The target was the aldehyde-activating protein from Sinorhizobium.

Target sequence: MVMIAGGCLCGAVRYECEGDPDCSLVCYCRDCQRASGSGHVPAMSMPRERVTISGETRSYAAPGGSGKMTVRHFCPTCGSLLFSTPEVIPDFVNIYAGTLDDPSVFKPTWSFFRHSRAPWDRVPDDLPELPVST

Starting nanobody, numbered sequentially along its chain: QVQLAESGGGLVQPGGSLRLSCSASGGSFLAFPMGWYRQAPGKQRELVASIFAFNGIVFNYADSVKGRFTISRDNVEKRVYLEMNNLKPEDTAVYYCNARIANDDYWGQGTQVTVSS

Predicted complex (target, then binder):
Amino acid sequence: MVMIAGGCLCGAVRYECEGDPDCSLVCYCRDCQRASGSGHVPAMSMPRERVTISGETRSYAAPGGSGKMTVRHFCPTCGSLLFSTPEVIPDFVNIYAGTLDDPSVFKPTWSFFRHSRAPWDRVPDDLPELPVST
Amino acid sequence: QVQLAESGGGLVQPGGSLRLSCSASGGSFLAFPMGWYRQAPGKQRELVASIFAFNGIVFNYADSVKGRFTISRDNVEKRVYLEMNNLKPEDTAVYYCNARIANDDYWGQGTQVTVSS
């Protein structure tokens, strides 16, 4: 069983995940851009029951494209955006891969909302896009 | 390991309707892209419709089925559906349920849809 760990910049919030993520992707949607301050968010979906979180987070809830809420969690001390808990898949935690202790464990297989990408941002040549409806 | 089972295929007259169902077991149904592909004799397998949930729910449809087919999911029953309306002879094919988990595709055994002209 693989153990995956990470946390915020200051160390006040930590997480441990048992096993491999069910899905690993890079999202280029505008909400992810605004929430992170980056051109994209690399994220991996873990069943909530396999994730243990230590420390206190604060959160912000916003509706997604479906109208269902996505709650984004951050460290109140250092501001690091750590993970989200979306209403559309409530049994899952989307871990933001930039907060991993070992970034090399993140192996994305999909890009998502690639058409919302900023002109200065890039998509890896070998990362296929998940189909989306307009 | 995820296992997929299709049902709902059959013989129908042009203009008719069918509802395909795909059940998923042995995995986390909600966290990977799922969809329907079809393959007619002598042709390549093609995407019909797909559905994925991450922060929201997104749908994708082949141009040839837009407005006639609807993909949906039932999170409680762990099923994906394809409602096919106004069926045409060119919709005749074996329809496959698909789940894409990491770098692997998982397929059902397929269900035959025949639209007799």

All structures and binding effects described here were computed, and none was measured.

The first variant, G56D with I57D in CDR2, was predicted to strengthen binding over the starting design. G56 had only grazed target S66 and V88. D56 lay against target G64 and S66, hydrogen-bonding to the S66 side chain and the backbone of G65 and S66, while D57 kept the contact with target V88. A carboxylate suits a loop offering backbone amides and a hydroxyl, although its contribution was not isolated. This variant became the template, the best design so far and the basis for further mutations.

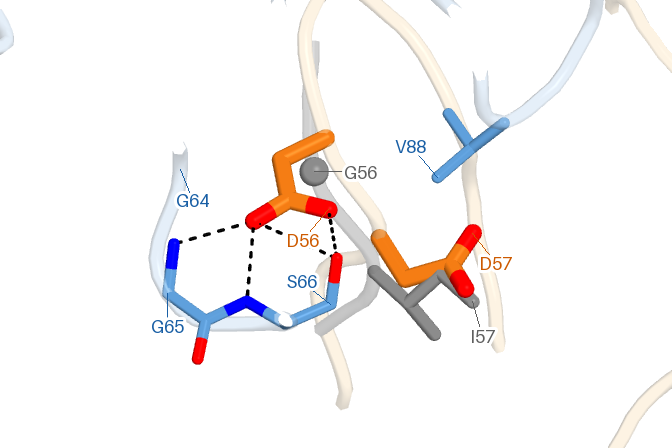
G56D and I57D near target G64, G65, S66 and V88, with old side chains gray, new ones orange and target residues blue. Dashes in these pictures mark polar contacts in a single prediction; the text goes by what most predictions agree on, which may be fewer bonds.

D56W with F59H, both in CDR2, was computed to be unfavorable relative to the template. W56 reached target C29 and F113 but gave up the hydrogen bonds to G65 and S66, and H59 lost the backbone hydrogen bond to target S133. The added bulk apparently could not make up for those bonds.

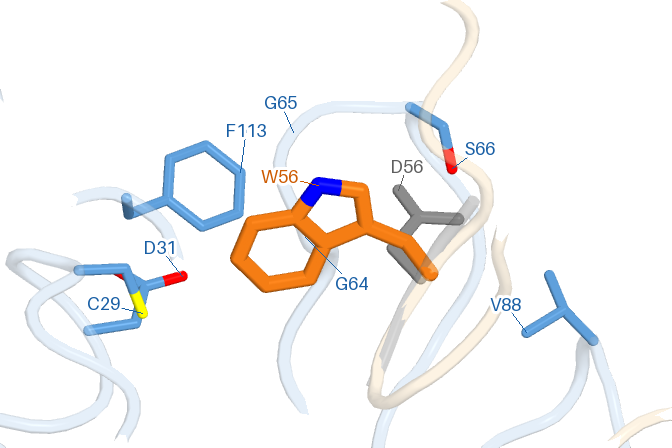
D56W with target C29, G64, G65, S66 and F113.

Reverting CDR2 with D57I while adding A102H in CDR3 was predicted to be beneficial. Either residue at 57 touched target V88, a nonpolar neighbor that plausibly suits isoleucine better. A102 had brushed target D22, and H102 made similarly faint contacts with P21, D22, C23, T109 and W110. Both mutations entered the template.

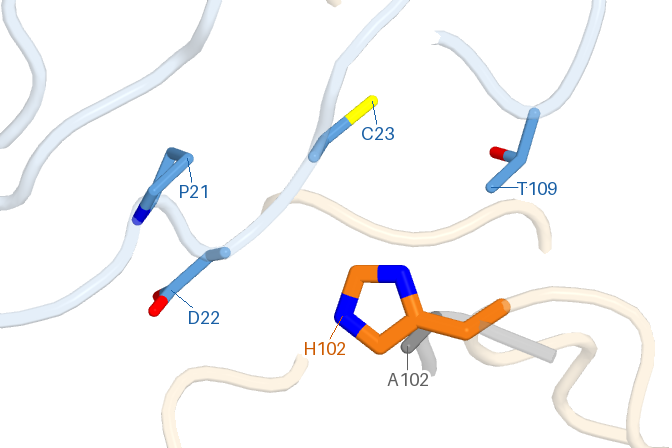
A102H beside target P21, D22, C23 and T109.

The CDR2 pair F54I and F59W was predicted to weaken binding greatly. F54 had nestled among target L25, A43, N94 and F112, and F59 had paired its backbone with target S133. The variant could not be placed reliably on the target, so no new contacts were available to explain the result.

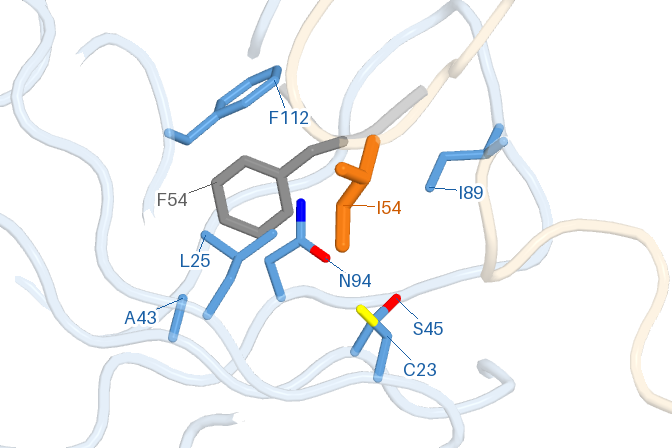
F54I among target L25, A43, N94 and F112.

In CDR1, L30E with F32S was computed to be favorable. L30 had touched target I89 and F92, whereas E30 kept only F92 and sat near the like charge of target D91. S32 made no lasting contact where F32 had met target D22. These contacts did not explain the gain. Both mutations were carried into the template.

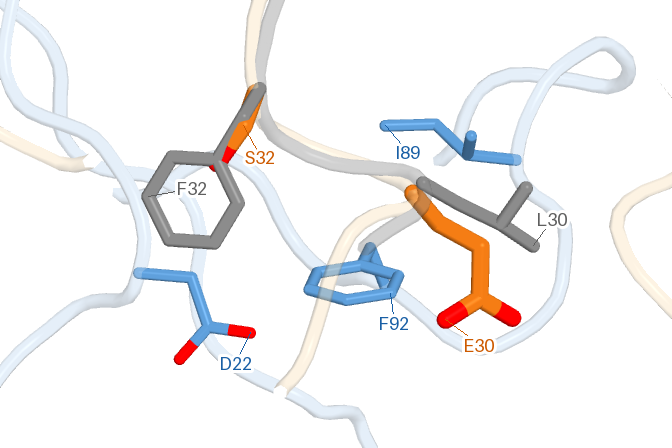
L30E and F32S near target D22, I89 and F92.

N55L in CDR2 with H102G in CDR3 was predicted to be strongly deleterious. L55 kept its contact and backbone hydrogen bond with target T70, but could not reproduce the hydrogen bonds from N55 to target S84 and N94. H102 rested against target D22 in this template, while G102 only skimmed target W110. Either loss could have mattered.

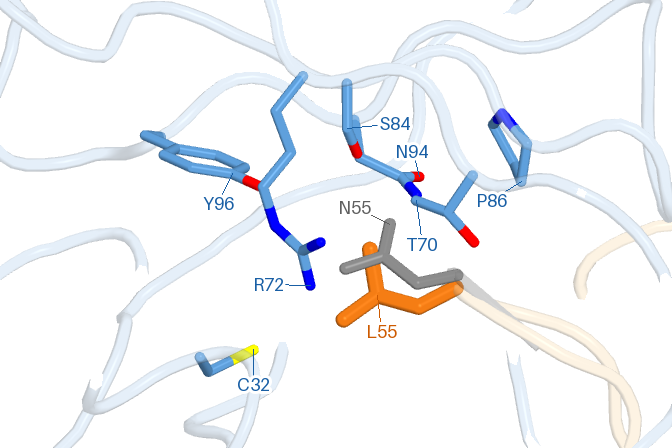
N55L with target T70, S84 and N94.

A large weakening was predicted for P33V in CDR1 with D56N in CDR2. In the template, P33 had leaned on target W110 and L130, and D56 had engaged the target loop from G64 to S66. No trustworthy complex emerged for the variant, leaving the cause unresolved.

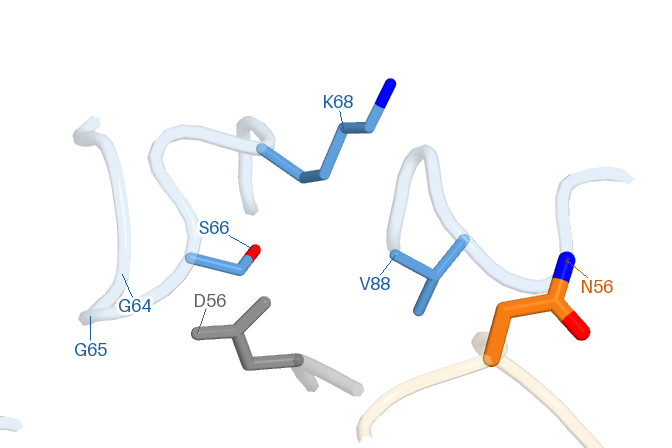
D56N laid onto the template's pose, near target G64, G65 and S66.

The neighboring CDR2 mutations N55M and D56N were computed to be highly unfavorable. M55 extended to target C32 and Y96 but lost the hydrogen bonds to S84 and N94. N56 touched only target G64, with no bonds to G65 or S66. Asparagine is about the size of aspartate, which suggested that the loop preferred the charged acceptor.

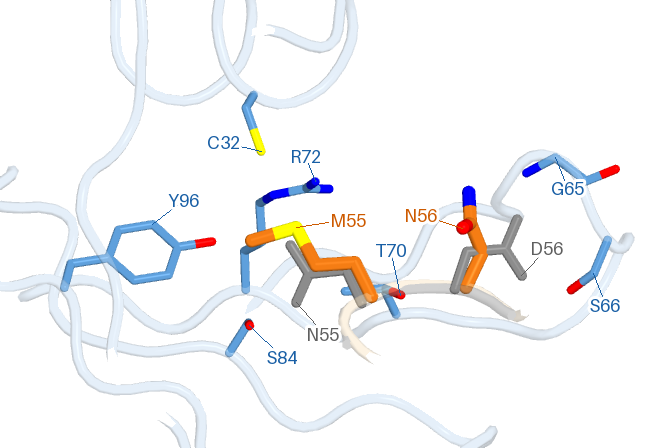
N55M and D56N near target C32, G65, S66, S84 and Y96.

Combining D56N with I57F, also in CDR2, was predicted to weaken binding sharply. F57 met target V88 as I57 had, while N56 again lost the loop's hydrogen bonds and retained only target G64. Those missing bonds were the likelier explanation, though a cost from the larger ring could not be excluded.

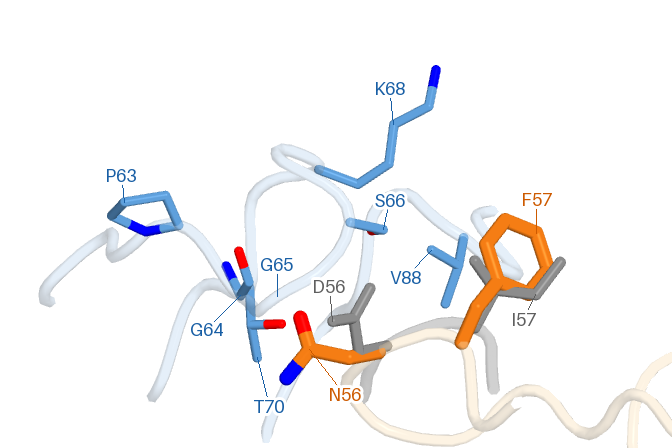
D56N and I57F beside target G64, G65, S66 and V88.

The CDR1 reversion E30L, together with N55L in CDR2, was predicted to be very deleterious. L30 stayed against target F92 and removed the like-charge pairing with D91, but L55 kept only its backbone bond to target T70. Any electrostatic relief seemed too small to offset the lost bonds to target S84 and N94.

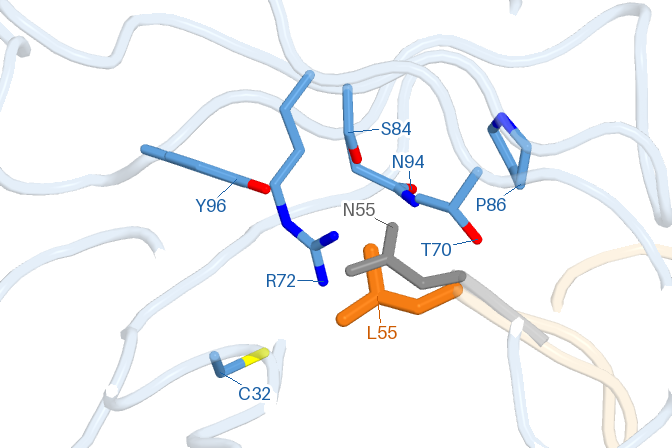
N55L among target T70, R72, S84 and N94.

P33W in CDR1 with D56N in CDR2 was computed to be strongly unfavorable. The mutations replaced a compact ring beside target W110 and L130 and removed the carboxylate facing target G65 and S66. Crowding and lost hydrogen bonds were both conceivable, but the modelled complex was too uncertain to show either.

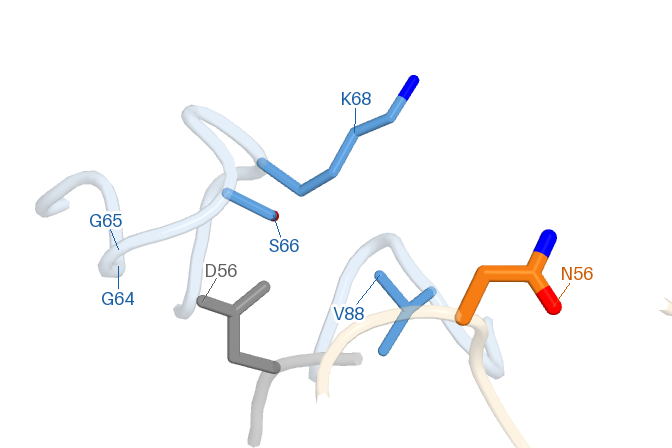
D56N superimposed on the template's pose, with target G64, G65, S66 and K68.

Weaker binding was predicted for F54M in CDR2 with N103Y in CDR3. M54 preserved the contacts with target L25, A43 and N94 but no longer reached F112, and binder F52 parted from target W110. Y103 touched target T109 just as N103 had. A flexible thioether may have filled this largely nonpolar site less well than a ring.

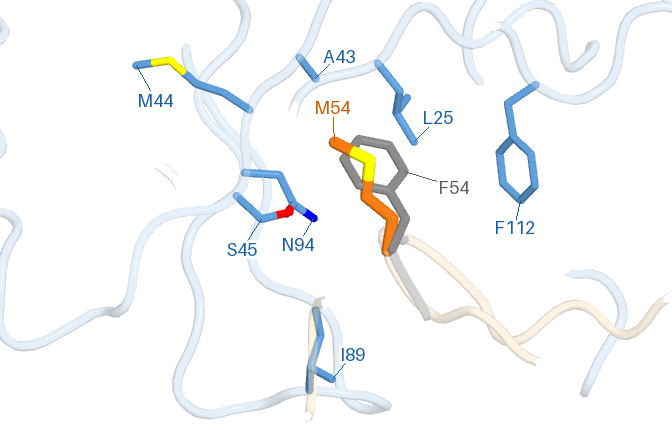
F54M with target L25, A43, N94 and F112.

F59H in CDR2 with N103H in CDR3 was predicted to be deleterious. H59 retained the backbone bond to target S133 this time, and H103 still met target T109, so the mutated sites offered little explanation. Elsewhere, binder N60 gained a bond to the S133 backbone, while binder F52 and F54 lost target W110 and F112, respectively.

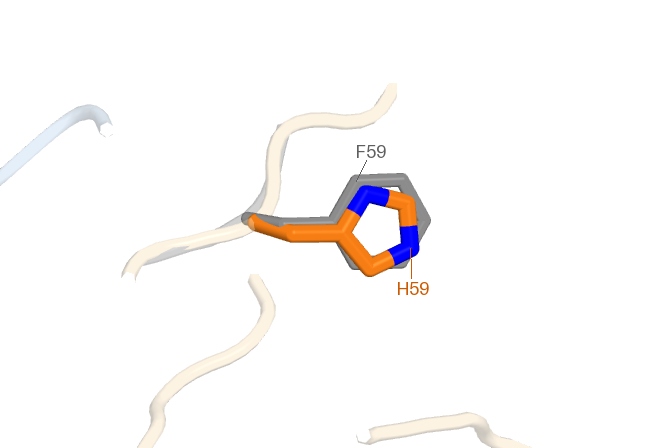
F59H, with no target residue close enough to be drawn.

The variant carrying N55Y in CDR2 and R100K in CDR3 was computed to be unfavorable. K100 remained against target W110. Y55 spread across target C27, C32, S84 and Y96 but made none of the former hydrogen bonds to T70, S84 and N94. Broader contact appeared to be a poor exchange for that polar fit.

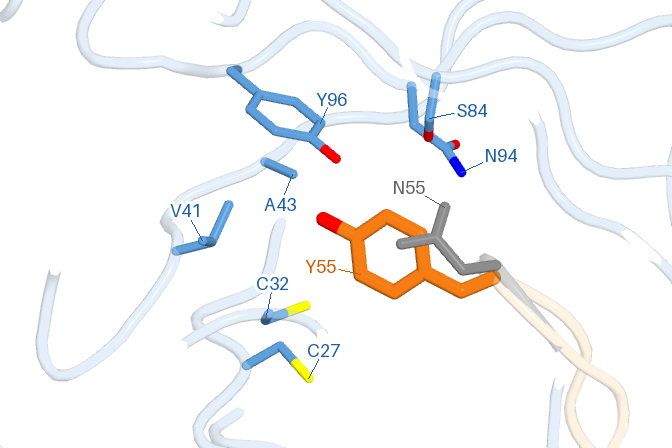
N55Y among target C27, C32, S84 and Y96.

A31S in CDR1 with N55M in CDR2 was predicted to weaken binding greatly. S31 touched target F92 as alanine had. M55 again traded the hydrogen bonds to target S84 and N94 for contacts with C32 and Y96. As in every variant that replaced N55, binder F52 lost target W110 and binder F54 lost target F112, hinting that N55 helped to seat CDR2.

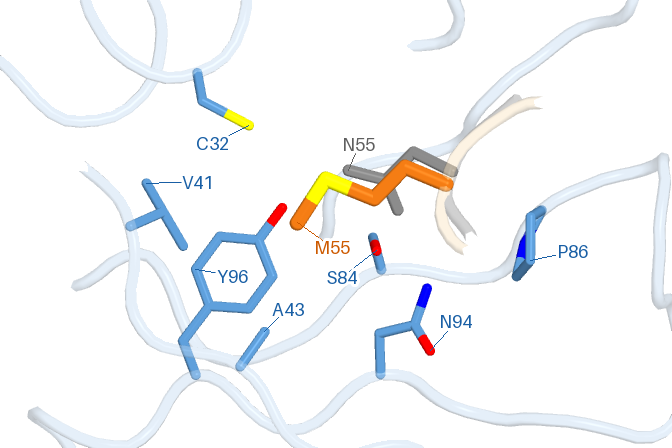
N55M near target C32, S84, N94 and Y96.

The best design overall carried L30E, F32S, G56D and A102H, with I57 as in the starting sequence. It was computed to be far more favorable than the start, and its interface was predicted with confidence.

Final sequence: QVQLAESGGGLVQPGGSLRLSCSASGGSFEASPMGWYRQAPGKQRELVASIFAFNDIVFNYADSVKGRFTISRDNVEKRVYLEMNNLKPEDTAVYYCNARIHNDDYWGQGTQVTVSS

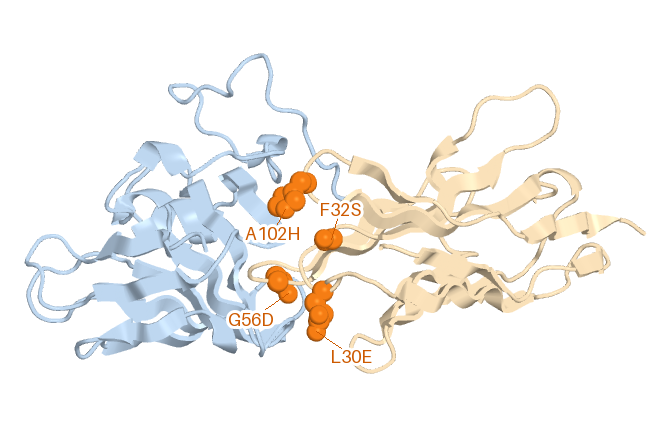
The final complex, with the target pale blue, the binder pale orange and side chains that differ from the start as orange spheres.

Taken together, the predictions favored an interface carried by the binder's CDR2. They preferred a small amide at 55 to bond with target S84 and N94, and a carboxylate at 56 for target G65 and S66. Around this polar pair, aromatic F52 and F54 covered the nonpolar surface near target L25 and F112, aliphatic I57 met target V88, and V58 met target F112, F113 and V132. Binder residues 59 to 61 hydrogen-bonded to target S133, while compact P33 and long R100 flanked target W110.

Because mutations came in pairs, these single-position preferences remained inferences, and the contacts gave no clear rule for binder positions 30, 32 or 102. The predictions argued against hydrophobic or bulky residues at 55, asparagine or tryptophan at 56, and loss of the ring at 54, with less clear-cut warnings against replacing P33 or F59.